The target is a bacterial SRPBCC family protein: MRIRRRVSIEAAPETVWDVITDLRRASEWAPGFDDYPFISPDWPQQGSKATWRYHAGPLSFDFDLTITESLRGEALQITNRSLFGQGLEVYSFTNSGGITTVWYDGSDQPNEARLIEMMDRTMAGLKTYCERRAKEGSA

The starting binder is a nanobody: QVQLQESGGGLVQPGGSLRLSCAASGFTGSLRLVRWYRQAPGEEREFVAFIFWDDGETNYADSVKGRFTISRDNGKNTLYLQMNSLKPEDTAVYFCVAAHSLDPPSWGQGTQVTVSS

The two are predicted to dock like this:
């Protein structure tokens, strides 16, 4: 299924990009993103890989991630592969007047209600987390 | 093999207009996020505009808002950049970039735009 979301964040685009790509700290702002059996040492460079382990009650599913575009503060493209198939996630970052808009376009994503709910919570968490960090850094 | 071919660049006076085209071929599926970037000599590449291919939603760099319009023709897999009220600071090589599949985005070779009196 296609999923498109956007969120406006009062933080620098590089800050937002760094938060999205720091997988080891993802659970601080994105519930359910807490199990990464593998993160390659060159993450988040173009061509780098990670595995996200998604837990659905007693079942787990591995999502193999590859970064196919990595432009800090501007663009991030990730492919995912799982038992649900292959999907493409495209992030674009624009900044105007100190407000970064993150544009997310996910194509061929799993049509799973729990994963869709996690995405919505993730977008909300991203805004709050980045804005808090930016405010604390400027104090 | 994905191919992006830019065209429409040239020399124009300040205040003039140009229309750039970027024709995409050799891909499977449909185009996704498609972007224009530019690079002046000795400078880093700069974002200009993007369009989401499926619904046509757009965004622009502040430096070009109100002067440039990005558009596309789905039937021809062609991206356009209408550039109006051109200024000397718009002088650059303009590149199109297309997300289209699970492969890395494709980049065009660029087309030169020169704005001088």
């Amino acid at each position: 299924m296609r999923i498109r979301r956007r969120v406006s964040i009062e933080a620098a685009p590089e800050t937002v990009w760094d938060v999205i790509t720091d997988l080891r700290r993802a659970s601080e702002w994105a519930p359910g993103f807490d199990d990464y059996p593998f993160i390659s040492p060159d993450w988040p460079q173009q061509g780098s890989k990670a595995t996200w382990r998604y837990h659905a009650g007693p079942l787990s599913f591995d999502f193999d991630l590859t970064i196919t575009e990595s432009l800090r503060g501007e663009a991030l493209q990730i492919t995912n592969r799982s038992l649900f198939g292959q999907g493409l996630e495209v992030y674009s970052f624009t900044n105007s007047g100190g407000i970064t808009t993150v544009w997310y376009d996910g194509s061929d994503q799993p049509n799973e209600a729990r994963l869709i709910e996690m995405m919505d919570r993730t977008m909300a968490g991203l805004k709050t987390y980045c804005e808090r960090r930016a405010k604390e850094g400027s104090a | 093999q994905v191919q992006l071919q830019e065209s429409g660049g040239g020399l124009v006076q300040p205040g003039g207009s140009l229309r750039l085209s970027c024709a995409a071929s050799g891909f499977t599926g449909s185009l996704r996020l498609v972007r224009w970037y530019r690079q002046a000599p000795g400078e880093e590449r700069e974002f200009v505009a993007f369009i989401f291919w499926d619904d046509g939603e757009t965004n622009y760099a502040d430096s070009v808002k109100g002067r440039f319009t990005i558009s596309r023709d789905n039937g021809k897999n062609t991206l356009y950049l209408q550039m109006n009220s051109l200024k000397p600071e718009d002088t650059a090589v303009y590149f199109c970039v297309a997300a289209h599949s699970l492969d890395p985005p494709s980049w065009g070779q660029g087309t030169q735009v020169t704005v001088s009196s």

The site consists mostly of β-strands, where the target's hydrophobic L88, V90 and W103 lie among charged residues such as R2, R4, E69 and D108. The nanobody meets it with all three CDR loops and part of its framework. Numbering is sequential along each chain and follows no antibody scheme.

Structures and effects on binding are all computed, not measured, with each outcome reflecting a model's assessment of the interface. Every edit is made to the binder, and each mutant is compared with its parent, the best design so far.

## D55G

Problem: D55 in CDR2 forms a salt bridge with target R4. What happens when D55G removes the side chain?

Solution: Predicted affinity is about the same, so the parent stays. G55 only grazes R4, while binder R32 gains packing on target S107 and binder N59 a hydrogen bond to target T94. The lost bridge may be dispensable because binder D54 also pairs with R4.

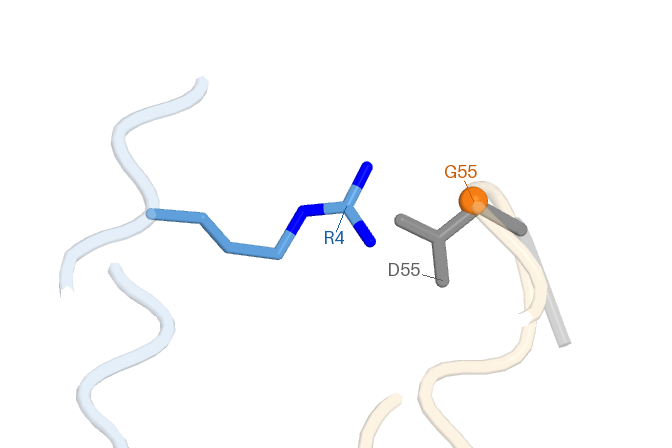
D55G is shown beside target R4, with the old side chain gray, the new residue orange and the target blue. Dashes in these pictures mark polar contacts in a single prediction; only those that persist from model to model count as bonds in the text.

## R32L and D55G

Problem: R32 in CDR1 rests against target L88, hydrogen-bonds to S107 and pairs with D108. How does R32L fare alongside D55G, which removes a bridge to target R4?

Solution: Predicted affinity decreases, and the binder cannot be placed reliably. Since D55G alone is neutral, R32L is the likely cause: leucine offers neither arginine's charge nor its hydrogen bonds.

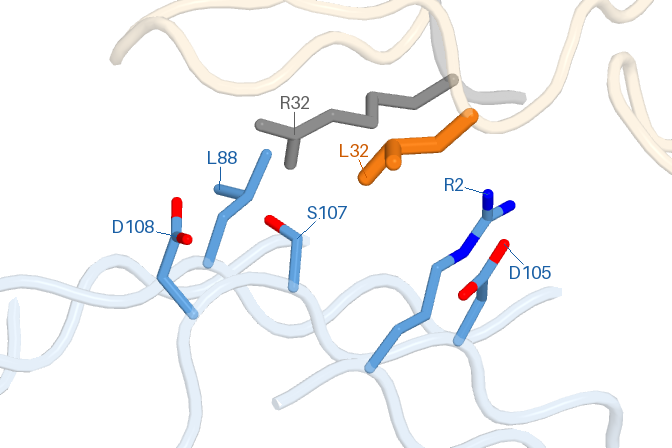
R32L is shown with target R2, L88, D105, S107 and D108.

## F52L and E57M

Problem: In CDR2, F52 lies against target R4 and D105, while E57 brushes target R4 and W103. What do F52L and E57M do?

Solution: The calculation strongly disfavors them and yields no dependable pose. Losing a flat ring against arginine may be costly, but that cannot be separated from losing the glutamate.

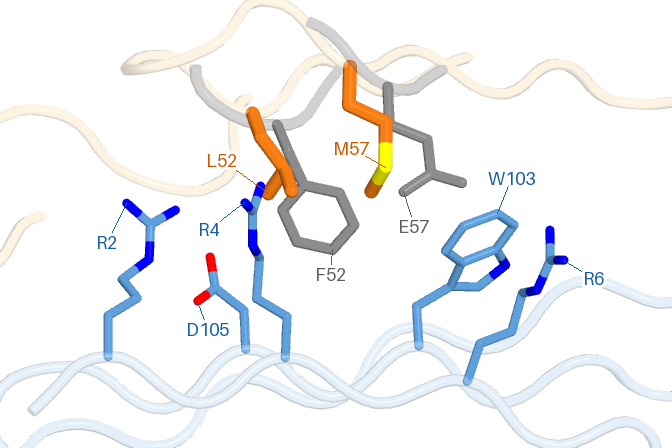
F52L and E57M appear with target R2, R4, R6, W103 and D105.

## L33P and F52H

Problem: L33 in CDR1 contacts target V90, and F52 contacts target R4 and D105. What follows from L33P with F52H?

Solution: Predicted affinity decreases sharply, leaving the pose uncertain. Proline may distort CDR1, histidine may be too small or polar for position 52, or both.

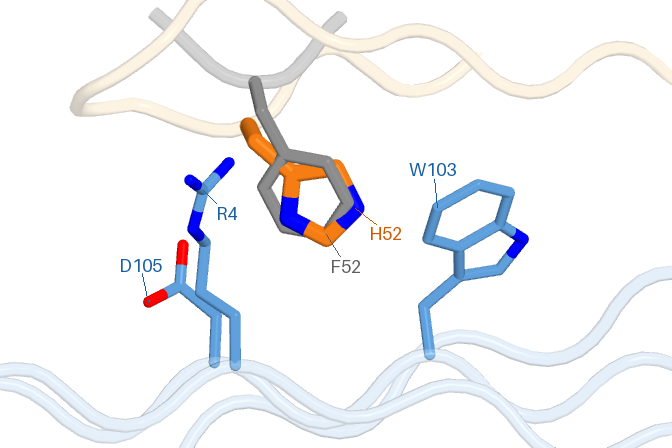
F52H is drawn with target R4, W103 and D105.

## P104L

Problem: P104 in CDR3 only skims target Q46 and T68. How does P104L compare?

Solution: It is heavily disfavored by the calculation. No trustworthy pose emerges, so contacts cannot explain the loss.

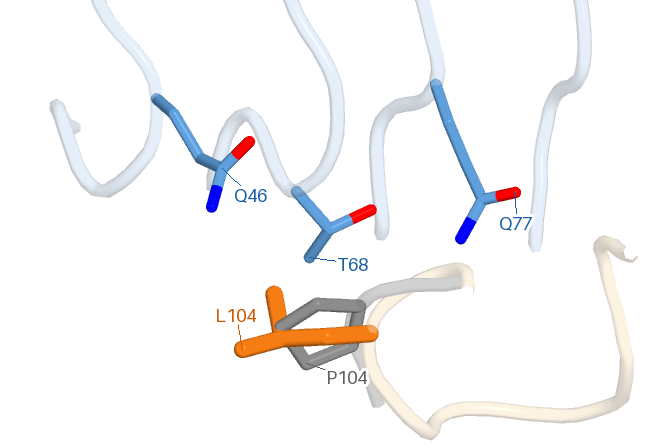
P104L is shown with target Q46, T68 and Q77.

## P104Y

Problem: What if P104Y puts an aromatic ring in place of that proline, at the edge of target Q46 and T68?

Solution: Predicted affinity holds roughly steady, and the parent is kept. The tyrosine settles against both residues, but binder R32 loses its bridge to target D108, and binder L102 leaves target T79. Gains and losses may cancel. Proline itself seems unnecessary here.

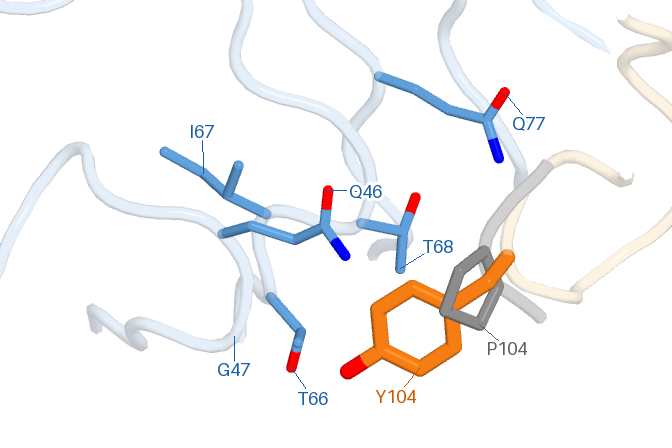
P104Y appears among target residues including Q46, T68 and Q77.

## F52Y

Problem: The F52 ring sits against target R4 and D105. What does adding a hydroxyl through F52Y do?

Solution: Predicted affinity increases, and F52Y is carried forward. Y52 keeps both contacts and reaches target W103, while binder P104 closes onto target T68. Tyrosine probably extends the ring's packing while suiting its charged neighbors, though no new hydrogen bond appears.

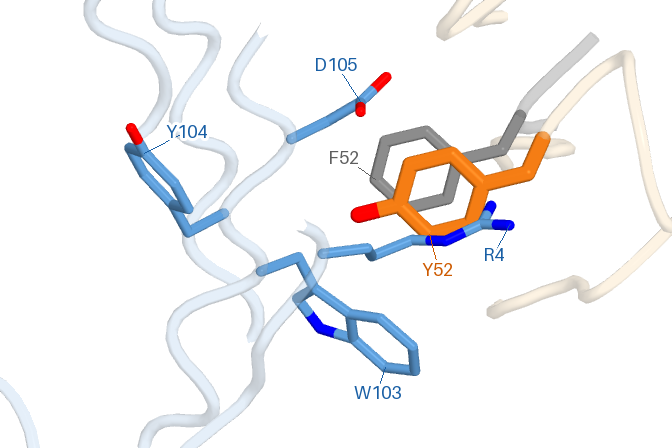
F52Y is shown with target R4, W103, Y104 and D105.

## S101N and P104N

Problem: In CDR3, S101 lightly touches target Q77 and L88, and P104 rests on target T68. How do S101N and P104N fare?

Solution: The pair is disfavored by the calculation. Both asparagines make only glancing contacts. Binder P105 picks up T68, but binder F50, Y52 and L102 lose packing on target T94, W103 and T79, respectively. This wider loosening may explain the result, and either edit could cause it.

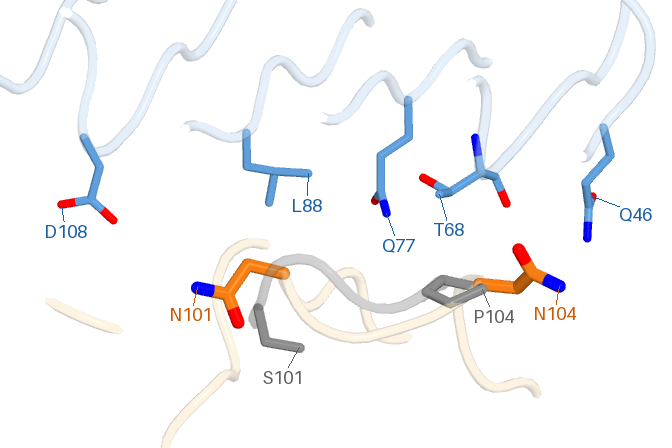
S101N and P104N appear with target Q46, T68, Q77, L88 and D108.

## F50V and Y52W

Problem: In CDR2, F50 covers target S92, T94 and W103, and Y52 covers target R4, W103 and D105. What if F50V shrinks one while Y52W enlarges the other?

Solution: Predicted affinity decreases greatly, with no reliable placement. Valine may leave a gap or tryptophan may crowd the site; this mutant cannot distinguish the two.

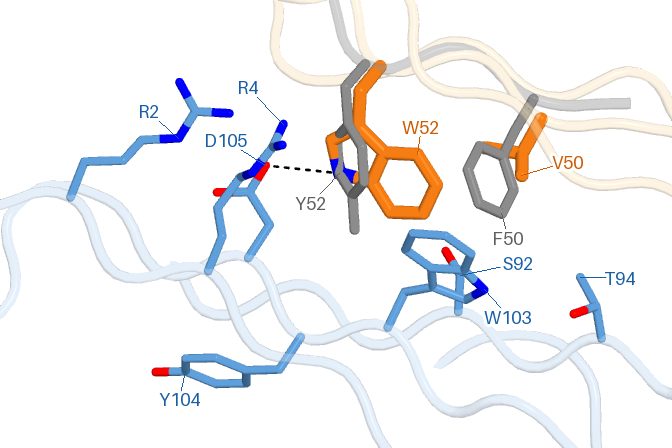
F50V and Y52W are drawn with target residues including R4, S92, T94, W103 and D105.

## A99V

Problem: A99 in CDR3 scarcely reaches target Q77 and V90. What does the extra bulk of A99V do?

Solution: Predicted affinity decreases. V99 still makes only faint contacts. Binder R35, Y37 and P105 gain contacts with target S92, L71 and T68, respectively, but binder L102 leaves target T79 and L88, and binder D103 loses its backbone hydrogen bond to target Q77. In this parent, valine may nudge CDR3 out of position.

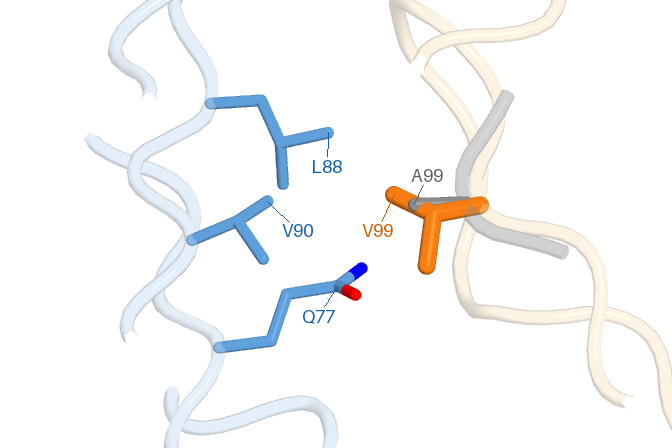
A99V is shown with target Q77, L88 and V90.

## F50L and P105L

Problem: F50 lies across target S92, T94 and W103, and P105 in CDR3 meets target E69 and Q77. What comes of F50L with P105L?

Solution: The calculation strongly disfavors the mutant and cannot settle on a pose. Both mutants lacking the F50 ring fare badly, suggesting that it matters, but each carries a second edit.

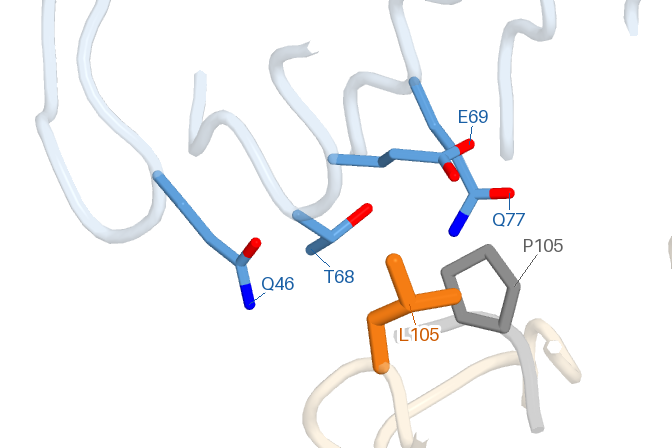
P105L appears with target Q46, T68, E69 and Q77.

## S101G and L102Y

Problem: S101 grazes target Q77 and L88, while its neighbor L102 covers target T79, Q86, G87 and L88. What do S101G and L102Y change?

Solution: The pair is favored by the calculation and joins the parent. Y102 keeps leucine's contacts and adds a hydrogen bond to target D108, while G101 just brushes L88. A ring tipped with a hydroxyl plausibly suits this patch beside an acid, though glycine's flexibility may also contribute.

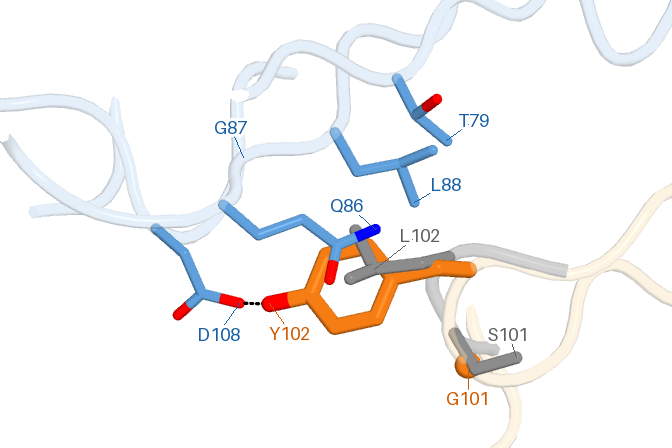
S101G and L102Y are shown with target T79, Q86, G87, L88 and D108.

## D55H and Y102F

Problem: D55 pairs with target R4, and Y102 hydrogen-bonds to target D108 from its patch around L88. How does D55H with Y102F compare?

Solution: Predicted affinity decreases steeply. F102 retains the packing without the hydrogen bond, and H55 trades the salt bridge for packing and a hydrogen bond to R4. Binder R32 also loses its bridge to D108, and binder Y52 its packing on R4. The missing hydroxyl may matter, but histidine could also be displacing Y52.

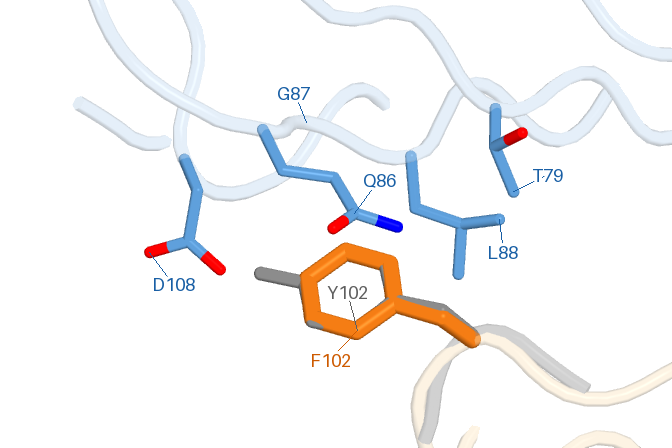
Y102F is drawn with target T79, Q86, G87, L88 and D108.

## R35L and D55S

Problem: R35 in CDR1 forms a salt bridge with target E69, as D55 does with target R4. What if R35L and D55S remove both charges?

Solution: The mutant is strongly disfavored by the calculation, and its pose is unresolved. Because D55G is tolerated in the starting design, suspicion falls on R35L, although it is not tested alone.

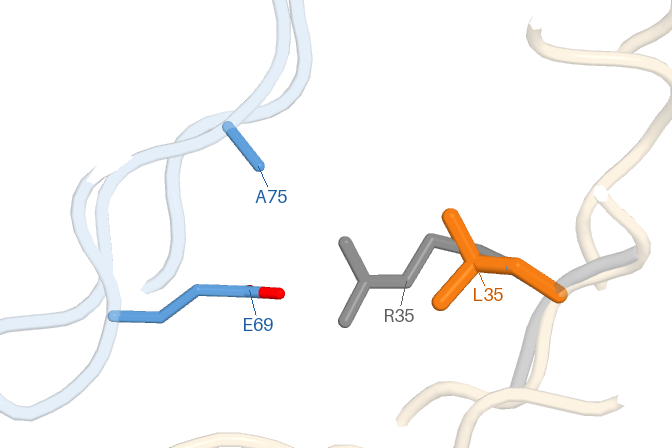
R35L is overlaid on the parent's pose beside target E69 and A75.

## T58S and A99V

Problem: T58 in CDR2 skims target W103, and A99 skims target Q77. What happens with T58S and A99V in the current parent?

Solution: Predicted affinity increases, and both edits are kept. S58 has no stable target contact, V99 fits against target V90, and binder R35 gains a hydrogen bond to target S92. Given A99V's earlier predicted loss, context seems decisive: G101 and Y102 may let CDR3 accommodate valine, or T58S may help indirectly.

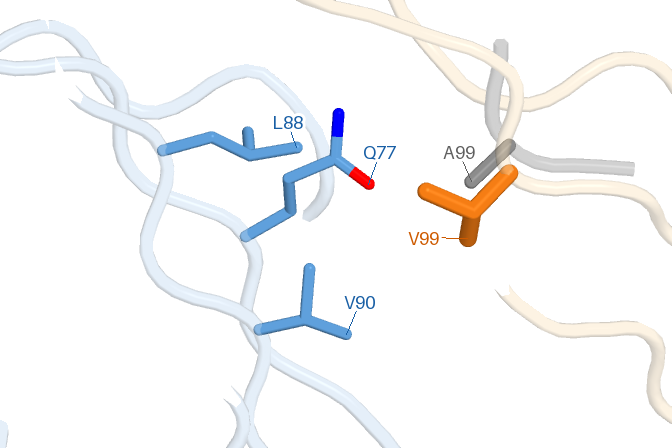
A99V appears with target Q77, L88 and V90.

## Y52N and N59Y

Problem: Y52 contacts target R4, W103 and D105, and N59, also in CDR2, touches the same tryptophan. What if Y52N and N59Y swap their side chains?

Solution: The calculation disfavors the swap. Y59 lies against target R6 and W103 and hydrogen-bonds to R6, but N52 hardly reaches the target. Binder R35 loses its bond to target S92, and binder F50 leaves target T94. A ring at 59 apparently cannot replace one at 52.

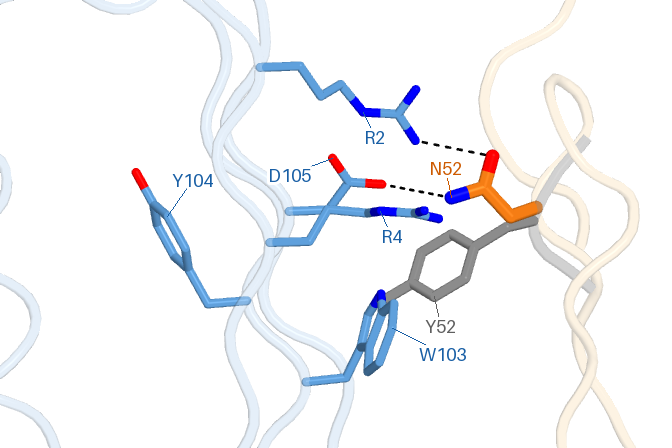
Y52N is shown with target R2, R4, W103, Y104 and D105.

## R35L and Y52S

Problem: R35 engages target E69 and S92, while Y52 rests on target R4, W103 and D105. How do R35L and Y52S fare?

Solution: Predicted affinity decreases by a wide margin, and no credible pose remains. Losing the salt bridge, the ring or both could be responsible.

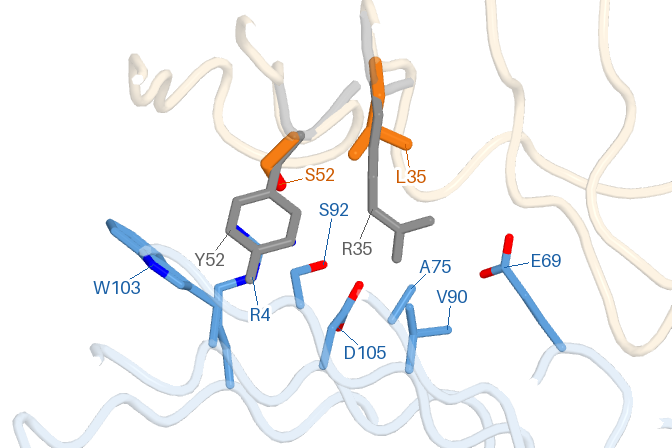
R35L and Y52S are overlaid on the parent's pose with target residues including R4, E69, S92, W103 and D105.

## R32F and Y52N

Problem: R32 contacts target L88, S107 and D108, and Y52 contacts target R4, W103 and D105. What results from R32F with Y52N?

Solution: This combination is disfavored by the calculation. F32 spreads over target R2, L88, V90, D105 and S107 without arginine's polar bonds, and N52 makes only faint contacts. Binder N59 hydrogen-bonds to target T94, while binder E57 pairs with target R4 but nears the like-charged target D105. The new contacts probably fail to offset the losses, though neither edit is isolated.

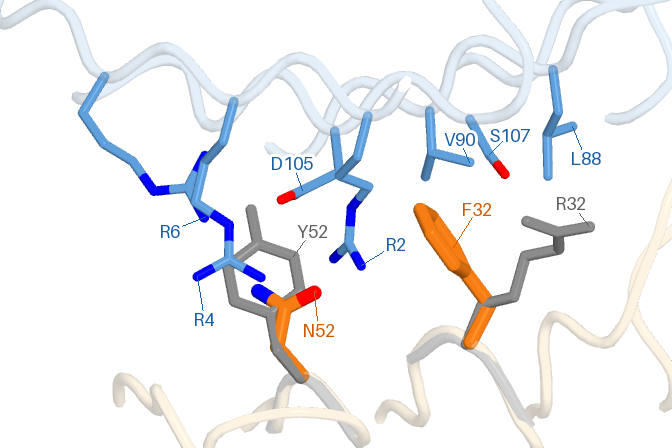
R32F and Y52N appear with target R2, R4, R6, L88, V90, D105 and S107.

## The final design

The best design carries F52Y, T58S, A99V, S101G and L102Y, and its predicted affinity is far higher than the start's: QVQLQESGGGLVQPGGSLRLSCAASGFTGSLRLVRWYRQAPGEEREFVAFIYWDDGESNYADSVKGRFTISRDNGKNTLYLQMNSLKPEDTAVYFCVAVHGYDPPSWGQGTQVTVSS

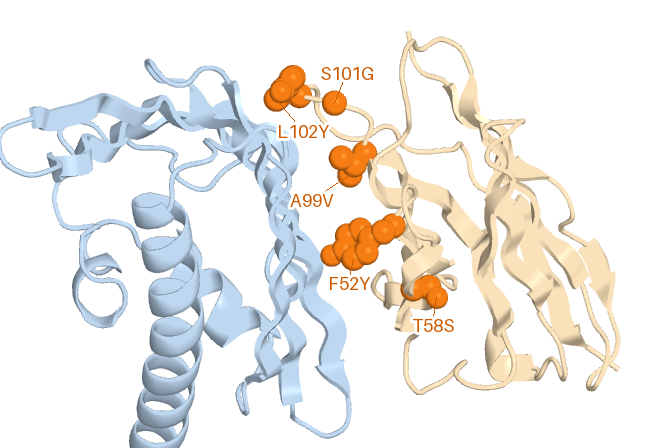
The final complex shows the target in pale blue, the binder in pale orange and the changed side chains as orange spheres.

## What this target wants

The predictions favor aromatic rings laid against the target's strands, with complementary charges around them. The clearest case is tyrosine at binder position 52, against target R4, W103 and D105. Paired edits also support phenylalanine at 50, on target T94 and W103, and tyrosine at 102, next to glycine at 101, covering target L88 and reaching D108.

They also favor keeping binder R32 near target S107 and D108, and binder R35 near target E69 and S92. Binder D54, D55 and E57 face the target's R2, R4 and R6, although D55 appears dispensable in the starting design. Valine at binder position 99 is favored only in the design that also has S58, G101 and Y102.

The calculation disfavors leucine at binder position 104, along with every tested mutant that shrinks the side chain at 50 or 52, removes the arginine at 32 or 35, or strips the hydroxyl from Y102. Most of those mutants carry two edits, so these warnings are firmer for the combinations than for any one residue.